The target is a ParB/Sulfiredoxin domain-containing protein from Hyphomicrobiales.

Target sequence: MPYCLLPPTDLIPTEEVDARHVLELEDQIARAEYWKVPITAHKDALFIMDGHHRLAVAKRLQLKALPVVLLDYESVRVEAWRLGETITPEAIFAMARSGRKFPAKTTRHFFAAPLPECAIPLNDLRRATPP

Starting nanobody, numbered sequentially along the chain: EVQLVESGGGVVQPGGSLRLSCAASGFTGDFEVAYWYRQAAGIERELIASIALDGDALYVDSVKGRFTISRDNSENTMYLQMNSLRAEDTGLYYCARRYLSDDSSPTKLAYWGQGTLVTVSS

Co-folded model of the target and the binder:
Amino acid sequence: MPYCLLPPTDLIPTEEVDARHVLELEDQIARAEYWKVPITAHKDALFIMDGHHRLAVAKRLQLKALPVVLLDYESVRVEAWRLGETITPEAIFAMARSGRKFPAKTTRHFFAAPLPECAIPLNDLRRATPP
Amino acid sequence: EVQLVESGGGVVQPGGSLRLSCAASGFTGDFEVAYWYRQAAGIERELIASIALDGDALYVDSVKGRFTISRDNSENTMYLQMNSLRAEDTGLYYCARRYLSDDSSPTKLAYWGQGTLVTVSS
Repeated sequence: MPYCLLPPTDLIPTEEVDARHVLELEDQIARAEYWKVPITAHKDALFIMDGHHRLAVAKRLQLKALPVVLLDYESVRVEAWRLGETITPEAIFAMARSGRKFPAKTTRHFFAAPLPECAIPLNDLRRATPP
Repeated sequence: EVQLVESGGGVVQPGGSLRLSCAASGFTGDFEVAYWYRQAAGIERELIASIALDGDALYVDSVKGRFTISRDNSENTMYLQMNSLRAEDTGLYYCARRYLSDDSSPTKLAYWGQGTLVTVSS
């Protein structure tokens, strides 16, 4: 599954992020100086399936683009993280349209195939002009 | 070459306050992100706070609500205001900054100097 480059502002987060996780991830990415793992998003609605913390890092590092794999729920299964909760694709679409967010660790997505590695230098993402 | 110098440490009683400074020299552009770390004796250096160019600041739970990271763009200086200090805050405090090197890739990280010692004791 190939990735494309999208501006961070095109992506719609649907979950709150954990500040400690964002700090740790930011440090890892900045020291590596490469972006290795693409974000996954819905192909039409552009809400994030996996990568909410990476989106927060991209915005903080002022990246103009980031790698995204666009998917749908024909190839992706989603569950709630917490026992006793139910999460459906329809609930996520509704959250994305509303502009509100679930608490952190609400949705968990499972992908049918391994996601591509991209190893893109951060400077390329700072200088990119996405379509 | 960018050099960072931490200052403002000292001895303070529990509940007291200190303001640490991180001054940079040799810097000719904006920083991308700035960081504060601390290191207690016998422990690895830990990241405790970060501030982005747009002012977005994040803190680890152990300092959130008590410490405030800030910057003064006119003096190219970063600060850590530490309030309600506890004995567990004792340690050597370091700053780091990631900045853009014009026309160069990748960005550069300016690492800390010798640090500034904070001792919280009665």

All structures and binding effects described here are computed predictions, and none has been measured.

The first mutant changes the binder's Ala110 to Phe, in CDR3, and predicted affinity increases greatly. Alanine has no lasting contact with the target, whereas phenylalanine rests against target Arg31. An aromatic ring can cover the long side chain of an arginine in a way that a methyl group cannot, which probably explains part of the gain. CDR1 also engages more closely: binder Val33 reaches target Leu61, and binder Tyr35 adds a hydrogen bond to target Glu26 and packing against Asp27. This mutant becomes the baseline, the design on which further edits are made.

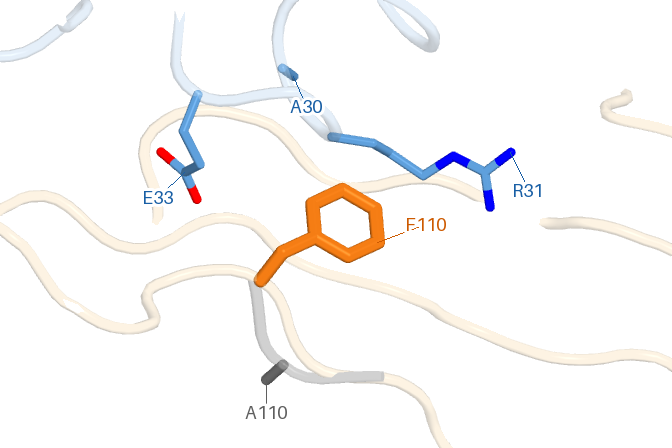
Ala110 to Phe, with the old binder laid onto the new pose, the old side chain in gray, the new one in orange, and target Ala30, Arg31 and Glu33 in blue. Throughout, dashed lines are the polar contacts of just the one model drawn; a bond that most other predictions lack is treated as absent in the text.

Changing Glu32 to Val in CDR1 gives a poorer predicted binder. Glutamate lies against target Leu61 and forms a salt bridge with target Arg126. Valine keeps the Leu61 contact and touches neighboring Gln62, but cannot pair with a charge. Binder Tyr35 also loses its newly gained contacts, and binder Leu53 leaves target Gln62. In this setting the losses seem to outweigh new contacts at target Ala19 and Arg20, and the baseline stays as it is.

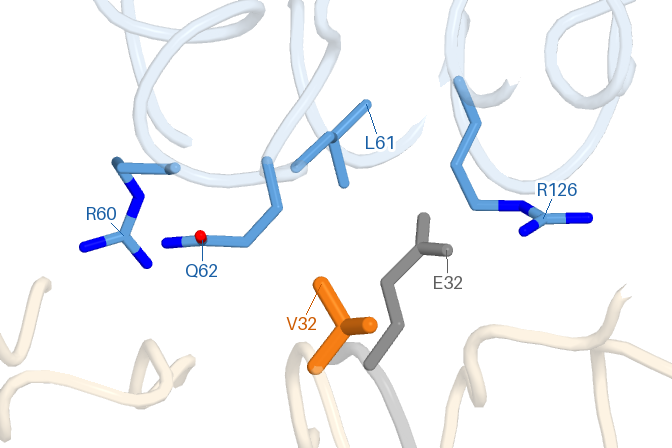
Glu32 to Val, beside target Arg60, Leu61, Gln62 and Arg126.

With Ser50 to Gln in CDR2, predicted binding is sharply reduced. The small serine forms hydrogen bonds to both Glu26 and Arg60 of the target. Glutamine can form hydrogen bonds too, but may be too long for the same space. The mutant cannot be placed reliably on the target, so this inference rests on the serine's contacts alone. Ser50 is retained.

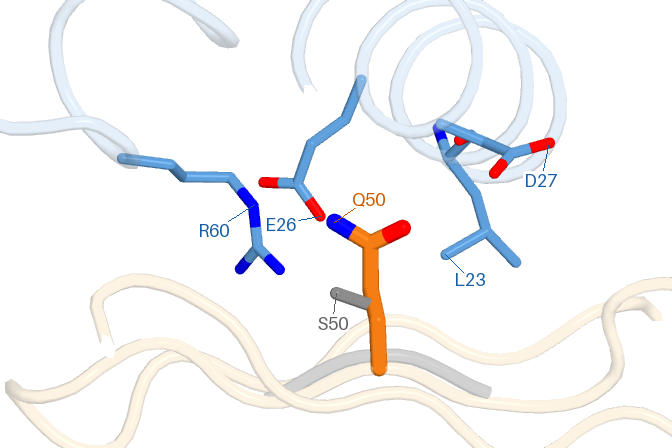
Ser50 to Gln, laid onto the baseline pose near target Leu23, Glu26, Asp27 and Arg60.

A mutant combining Tyr35 to Phe in CDR1 with Ser101 to Thr in CDR3 is a better predicted binder. Without its hydroxyl, the ring at position 35 gives up the hydrogen bond to target Glu26, but still lies over Glu26 and Asp27 and now reaches Ala30 on the same helix. Binder Arg98 loses its hydrogen bond to the Ala30 backbone. Position 101 only grazes target Asn123, whether it holds serine or threonine. Better seating of the ring is a plausible explanation, although the effects of the two edits cannot be separated. Both enter the baseline.

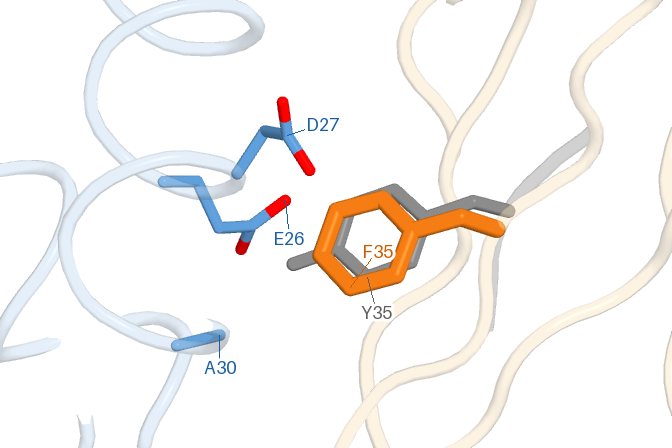
Tyr35 to Phe, with target Glu26, Asp27 and Ala30.

Predicted affinity decreases steeply with Ser50 to Glu. The serine's hydrogen bonds to target Glu26 and Arg60 have no visible replacement, because no dependable binding arrangement emerges. A glutamate might in principle pair with Arg60, but it also brings a negative charge close to Glu26. Since neutral glutamine fares badly too, length may be the shared problem. The edit is dropped.

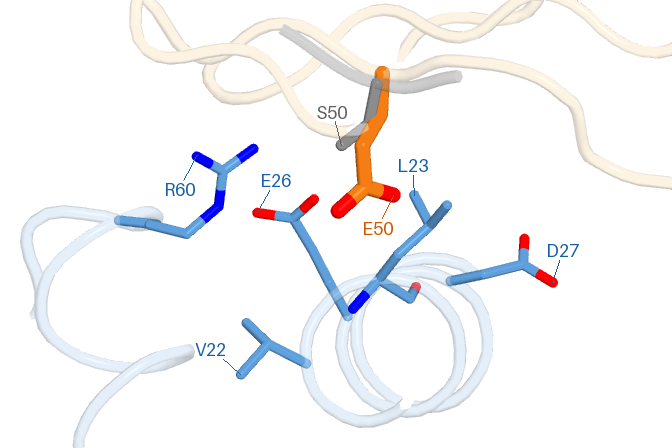
Ser50 to Glu, laid onto the baseline pose among target Val22, Leu23, Glu26, Asp27 and Arg60.

Leu100 to Glu, in CDR3, leaves predicted binding essentially unchanged. Leucine leans on target Arg126. Glutamate keeps that contact, adds a salt bridge to the same arginine and touches target Asn123, while further contacts appear elsewhere. These additions bring no clear benefit, perhaps because the ion pair only repays the cost of drawing charged groups out of water. The baseline keeps Leu100.

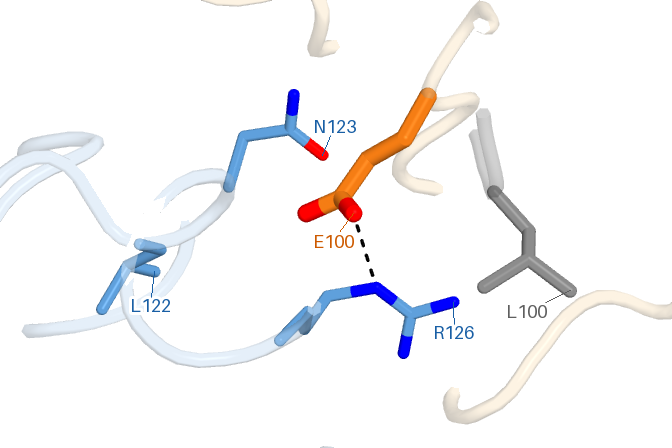
Leu100 to Glu, near target Leu122, Asn123 and Arg126.

Further along CDR3, Asp102 to Pro gives about the same predicted affinity as the baseline. Aspartate has a backbone hydrogen bond with target Arg127, while proline makes no persistent contact. That bond to a target loop appears to contribute little. The proline is not carried forward.

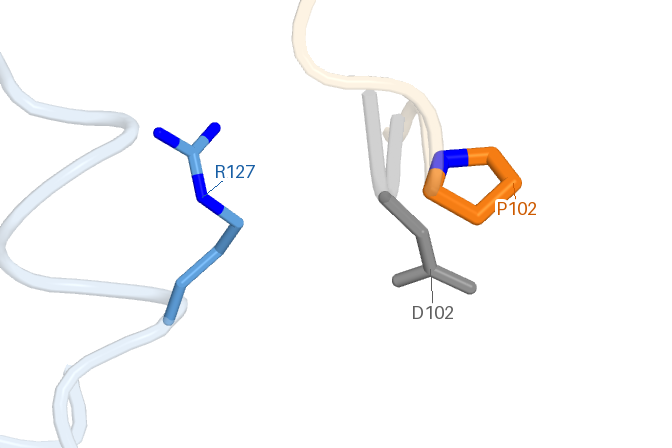
Asp102 to Pro, with target Arg127.

The CDR1 edit Val33 to Phe makes a poorer predicted binder. Valine sits against target Glu26 and Leu61, and phenylalanine touches both of them plus Arg60. However, binder Leu53 loses contact with target Gln62. The larger ring may crowd a space that valine already fills, nudging the neighboring CDR2 away. Val33 stays.

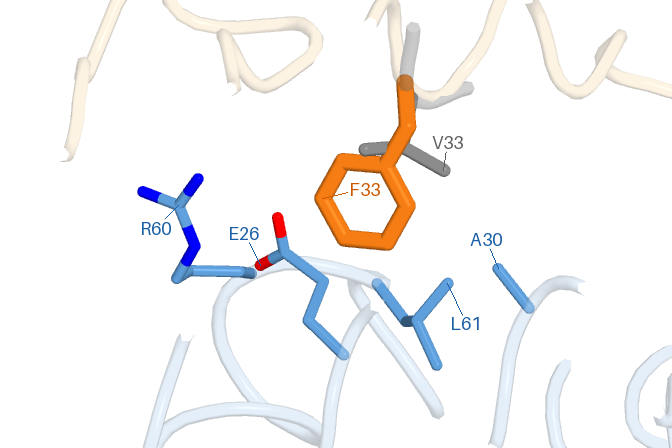
Val33 to Phe, among target Glu26, Ala30, Arg60 and Leu61.

Predicted binding is about the same after Ser104 to Trp in CDR3. Serine touches target Arg127, and tryptophan extends the contact to Asp124. These charged residues probably offer a large ring little nonpolar shelter, so touching more of them brings no advantage. The baseline keeps its serine.

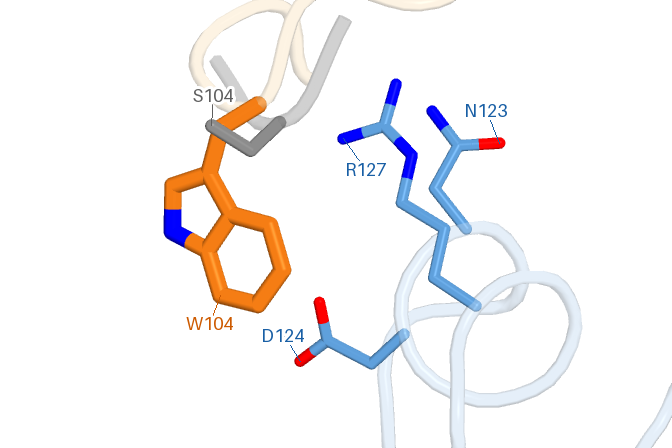
Ser104 to Trp, beside target Asn123, Asp124 and Arg127.

Changing Asp102 to His has no appreciable effect on predicted affinity. Both residues make the backbone hydrogen bond with target Arg127. Together with the proline mutant, this suggests that the side chain at position 102 matters little. Asp102 remains.

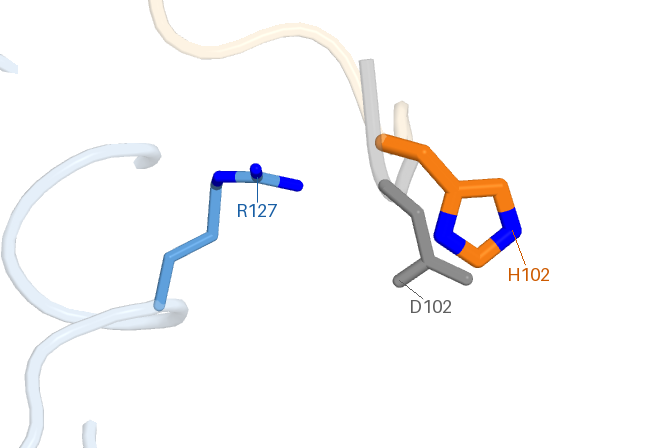
Asp102 to His, with target Arg127.

With Asp56 to Trp in CDR2, predicted affinity decreases. Aspartate holds target Arg60 through both a backbone hydrogen bond and a salt bridge. Tryptophan preserves the hydrogen bond but replaces the charge pairing with packing, and binder Phe35 loses contact with target Asp27. Here an opposite charge seems to suit the arginine better than a broad ring does, and the edit is set aside.

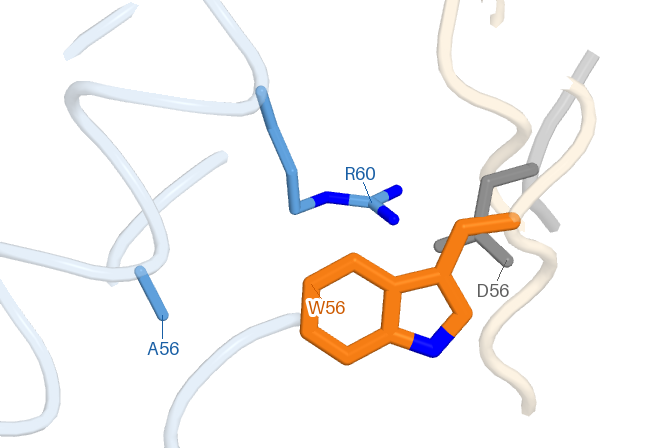
Asp56 to Trp, near target Ala56 and Arg60.

Pairing Ser50 to Lys with Asp102 to Ser produces a far poorer predicted binder. In the baseline, these positions form hydrogen bonds with target Glu26 and Arg60, and with target Arg127, respectively. The mutant's placement is too uncertain to say what it touches. The edits are not tested separately, but the earlier tolerance at position 102 and sensitivity at position 50 make the long lysine the likelier cause. Neither is kept.

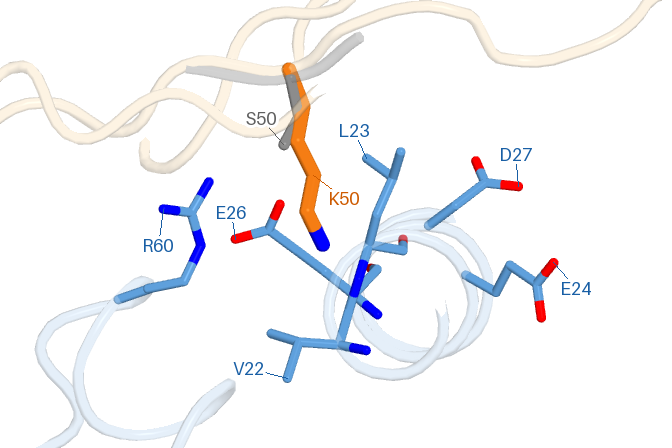
Ser50 to Lys, laid onto the baseline pose near target Val22, Leu23, Glu24, Glu26, Asp27 and Arg60.

Glu32 to Val is now made on the baseline carrying Phe35 and Thr101, and predicted binding is improved. In this baseline the glutamate touches target Leu61 but has no salt bridge to target Arg126. Valine therefore gives up no ion pair and offers the leucine a nonpolar neighbor, which may explain why the same edit fares differently here. CDR3 also adjusts: binder Arg98 regains bonds to the target's Ala30 backbone and Glu33, and binder Leu100 meets target Leu122, while backbone hydrogen bonds from binder Asp102 and Phe110 disappear. Val32 joins the baseline.

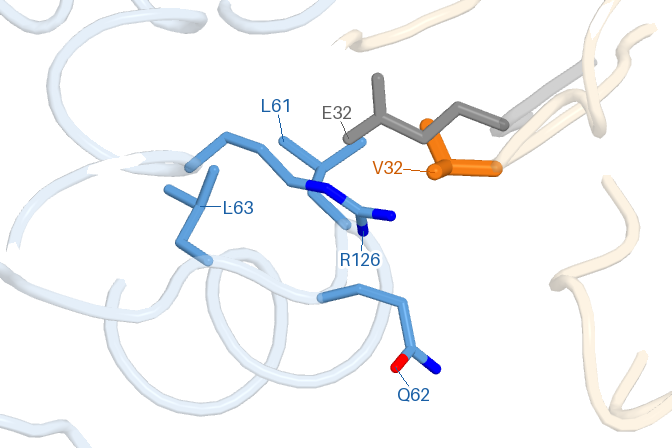
Glu32 to Val, beside target Leu61, Gln62, Leu63 and Arg126.

When Ser50 to Trp is combined with Asp56 to Trp, predicted binding is greatly reduced. Both original residues bond to target Arg60, and the serine also bonds to target Glu26. With the tryptophans, no reliable model of the complex is obtained. Two bulky rings probably overcrowd this patch, though their shares of the loss are unknown. The baseline is unchanged.

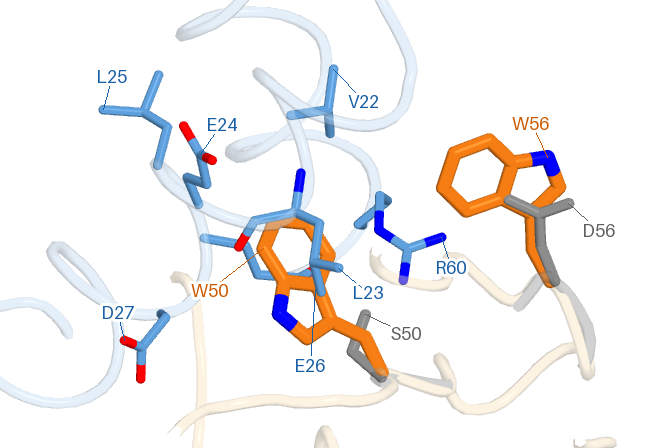
Ser50 to Trp and Asp56 to Trp, laid onto the baseline pose with target Val22 through Asp27 and Arg60.

A mutant with Phe35 to Tyr and, in CDR3, Lys108 to Leu has lower predicted affinity. Tyrosine recovers the hydrogen bond to target Glu26 but loses phenylalanine's packing across Glu26, Asp27 and Ala30. At position 108, the contact moves from target Glu33 to Ala30. The whole binder shifts, so that its Val33 leaves target Glu26 and Leu61 and its Tyr37 loses a hydrogen bond to target Asp27. New CDR3 bonds to target Asp27 and Asn123 apparently do not compensate. The result fits a preference for phenylalanine at position 35, but either edit could drive the shift. Both are dropped.

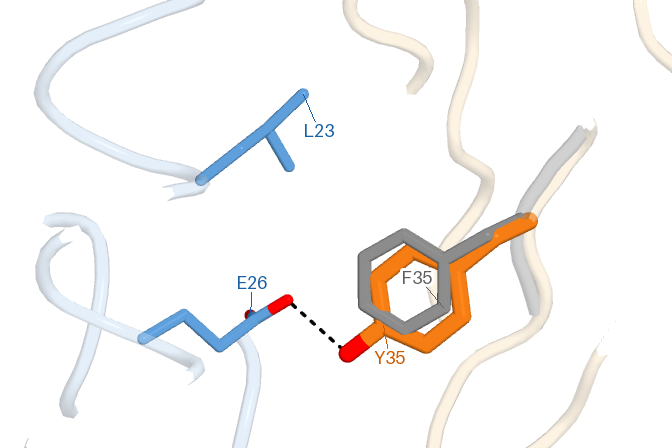
Phe35 to Tyr, with the old binder laid onto the new pose beside target Leu23 and Glu26.

Arg98 to Phe, in CDR3, yields a better predicted binder. Arginine lies against target Ala30 and Leu122, with a hydrogen bond to the Ala30 backbone and a salt bridge to target Glu33. Phenylalanine loses both polar bonds, keeps the packing and adds target Leu61. An alanine and two leucines form a nonpolar patch, and covering it with a ring seems to be worth more than the lost bonds. Among other adjustments, binder Leu100 moves from target Leu122 to Gln62 and Leu63, and binder Asp61 pairs with target Arg20. Phe98 is carried into the baseline.

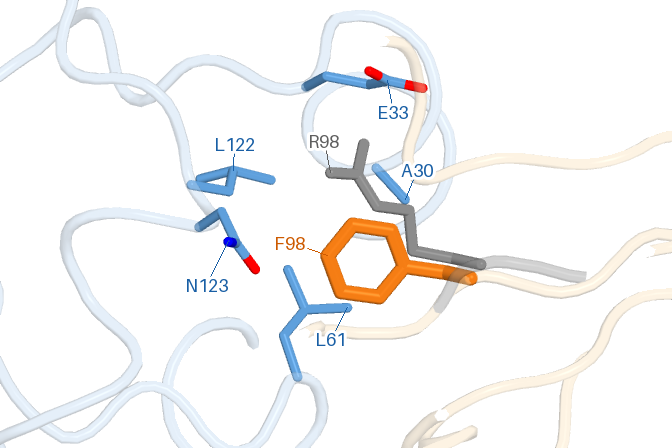
Arg98 to Phe, among target Ala30, Glu33, Leu61, Leu122 and Asn123.

After Thr101 to Gln, predicted binding is effectively unchanged. Threonine has backbone hydrogen bonds with target Asn123 and Arg126, and glutamine keeps only the latter. Contacts made through the backbone may leave the choice of side chain fairly free. Thr101 is retained.

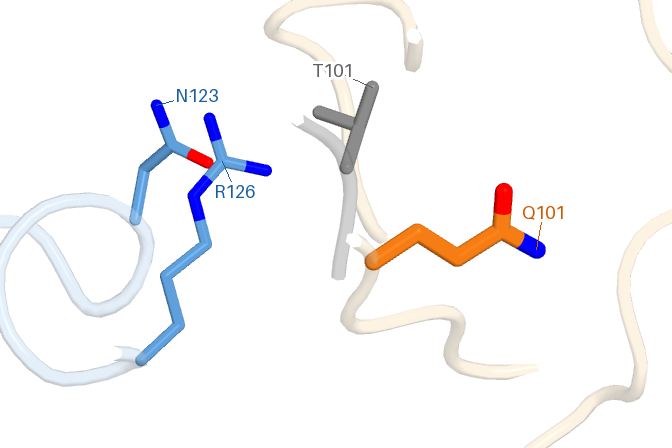
Thr101 to Gln, with target Asn123 and Arg126.

The best design of the series carries Glu32 to Val, Tyr35 to Phe, Arg98 to Phe, Ser101 to Thr and Ala110 to Phe. It is a far better predicted binder than the starting nanobody, and its interface is modelled with confidence.

Its sequence: EVQLVESGGGVVQPGGSLRLSCAASGFTGDFVVAFWYRQAAGIERELIASIALDGDALYVDSVKGRFTISRDNSENTMYLQMNSLRAEDTGLYYCARFYLTDDSSPTKLFYWGQGTLVTVSS

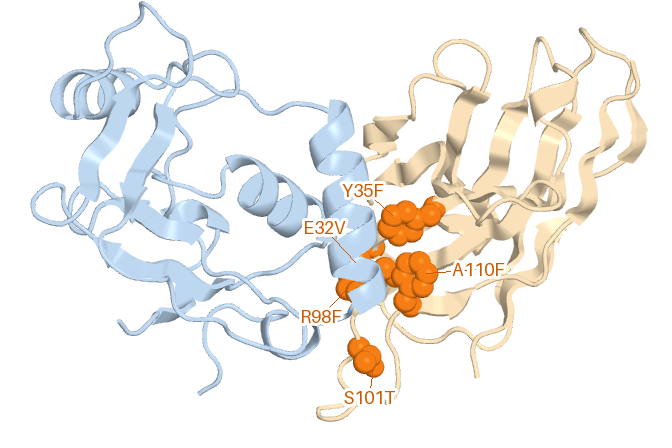
The whole final complex, with the target in pale blue, the binder in pale orange and the side chains that differ from the start as orange spheres.

Against this target, the predictions favor nonpolar rings along the helix bearing Glu26 through Arg31. Binder Phe110 covers target Arg31 and gives the largest predicted gain, and binder Phe98 lies on target Ala30, Leu61 and Leu122. Binder Phe35 spans target Glu26, Asp27 and Ala30, although its support comes only from paired edits. Beside target Leu61, compact nonpolar side chains are favored: valine at binder position 33, and also at 32 where a glutamate would have no salt bridge to make.

Around target Glu26 and Arg60, the predictions favor short polar partners, with serine at binder position 50 and aspartate at 56. Binder Tyr37, Leu47 and Leu58 support the interface along the target helix, but no mutant tests them. The changes to avoid are longer side chains at position 50 above all, and bulky rings at 33 or 56. The single edits tried at binder positions 100, 101, 102 and 104 leave predicted binding about the same, so extra contacts with the target's Asn123 to Arg127 stretch appear to offer little.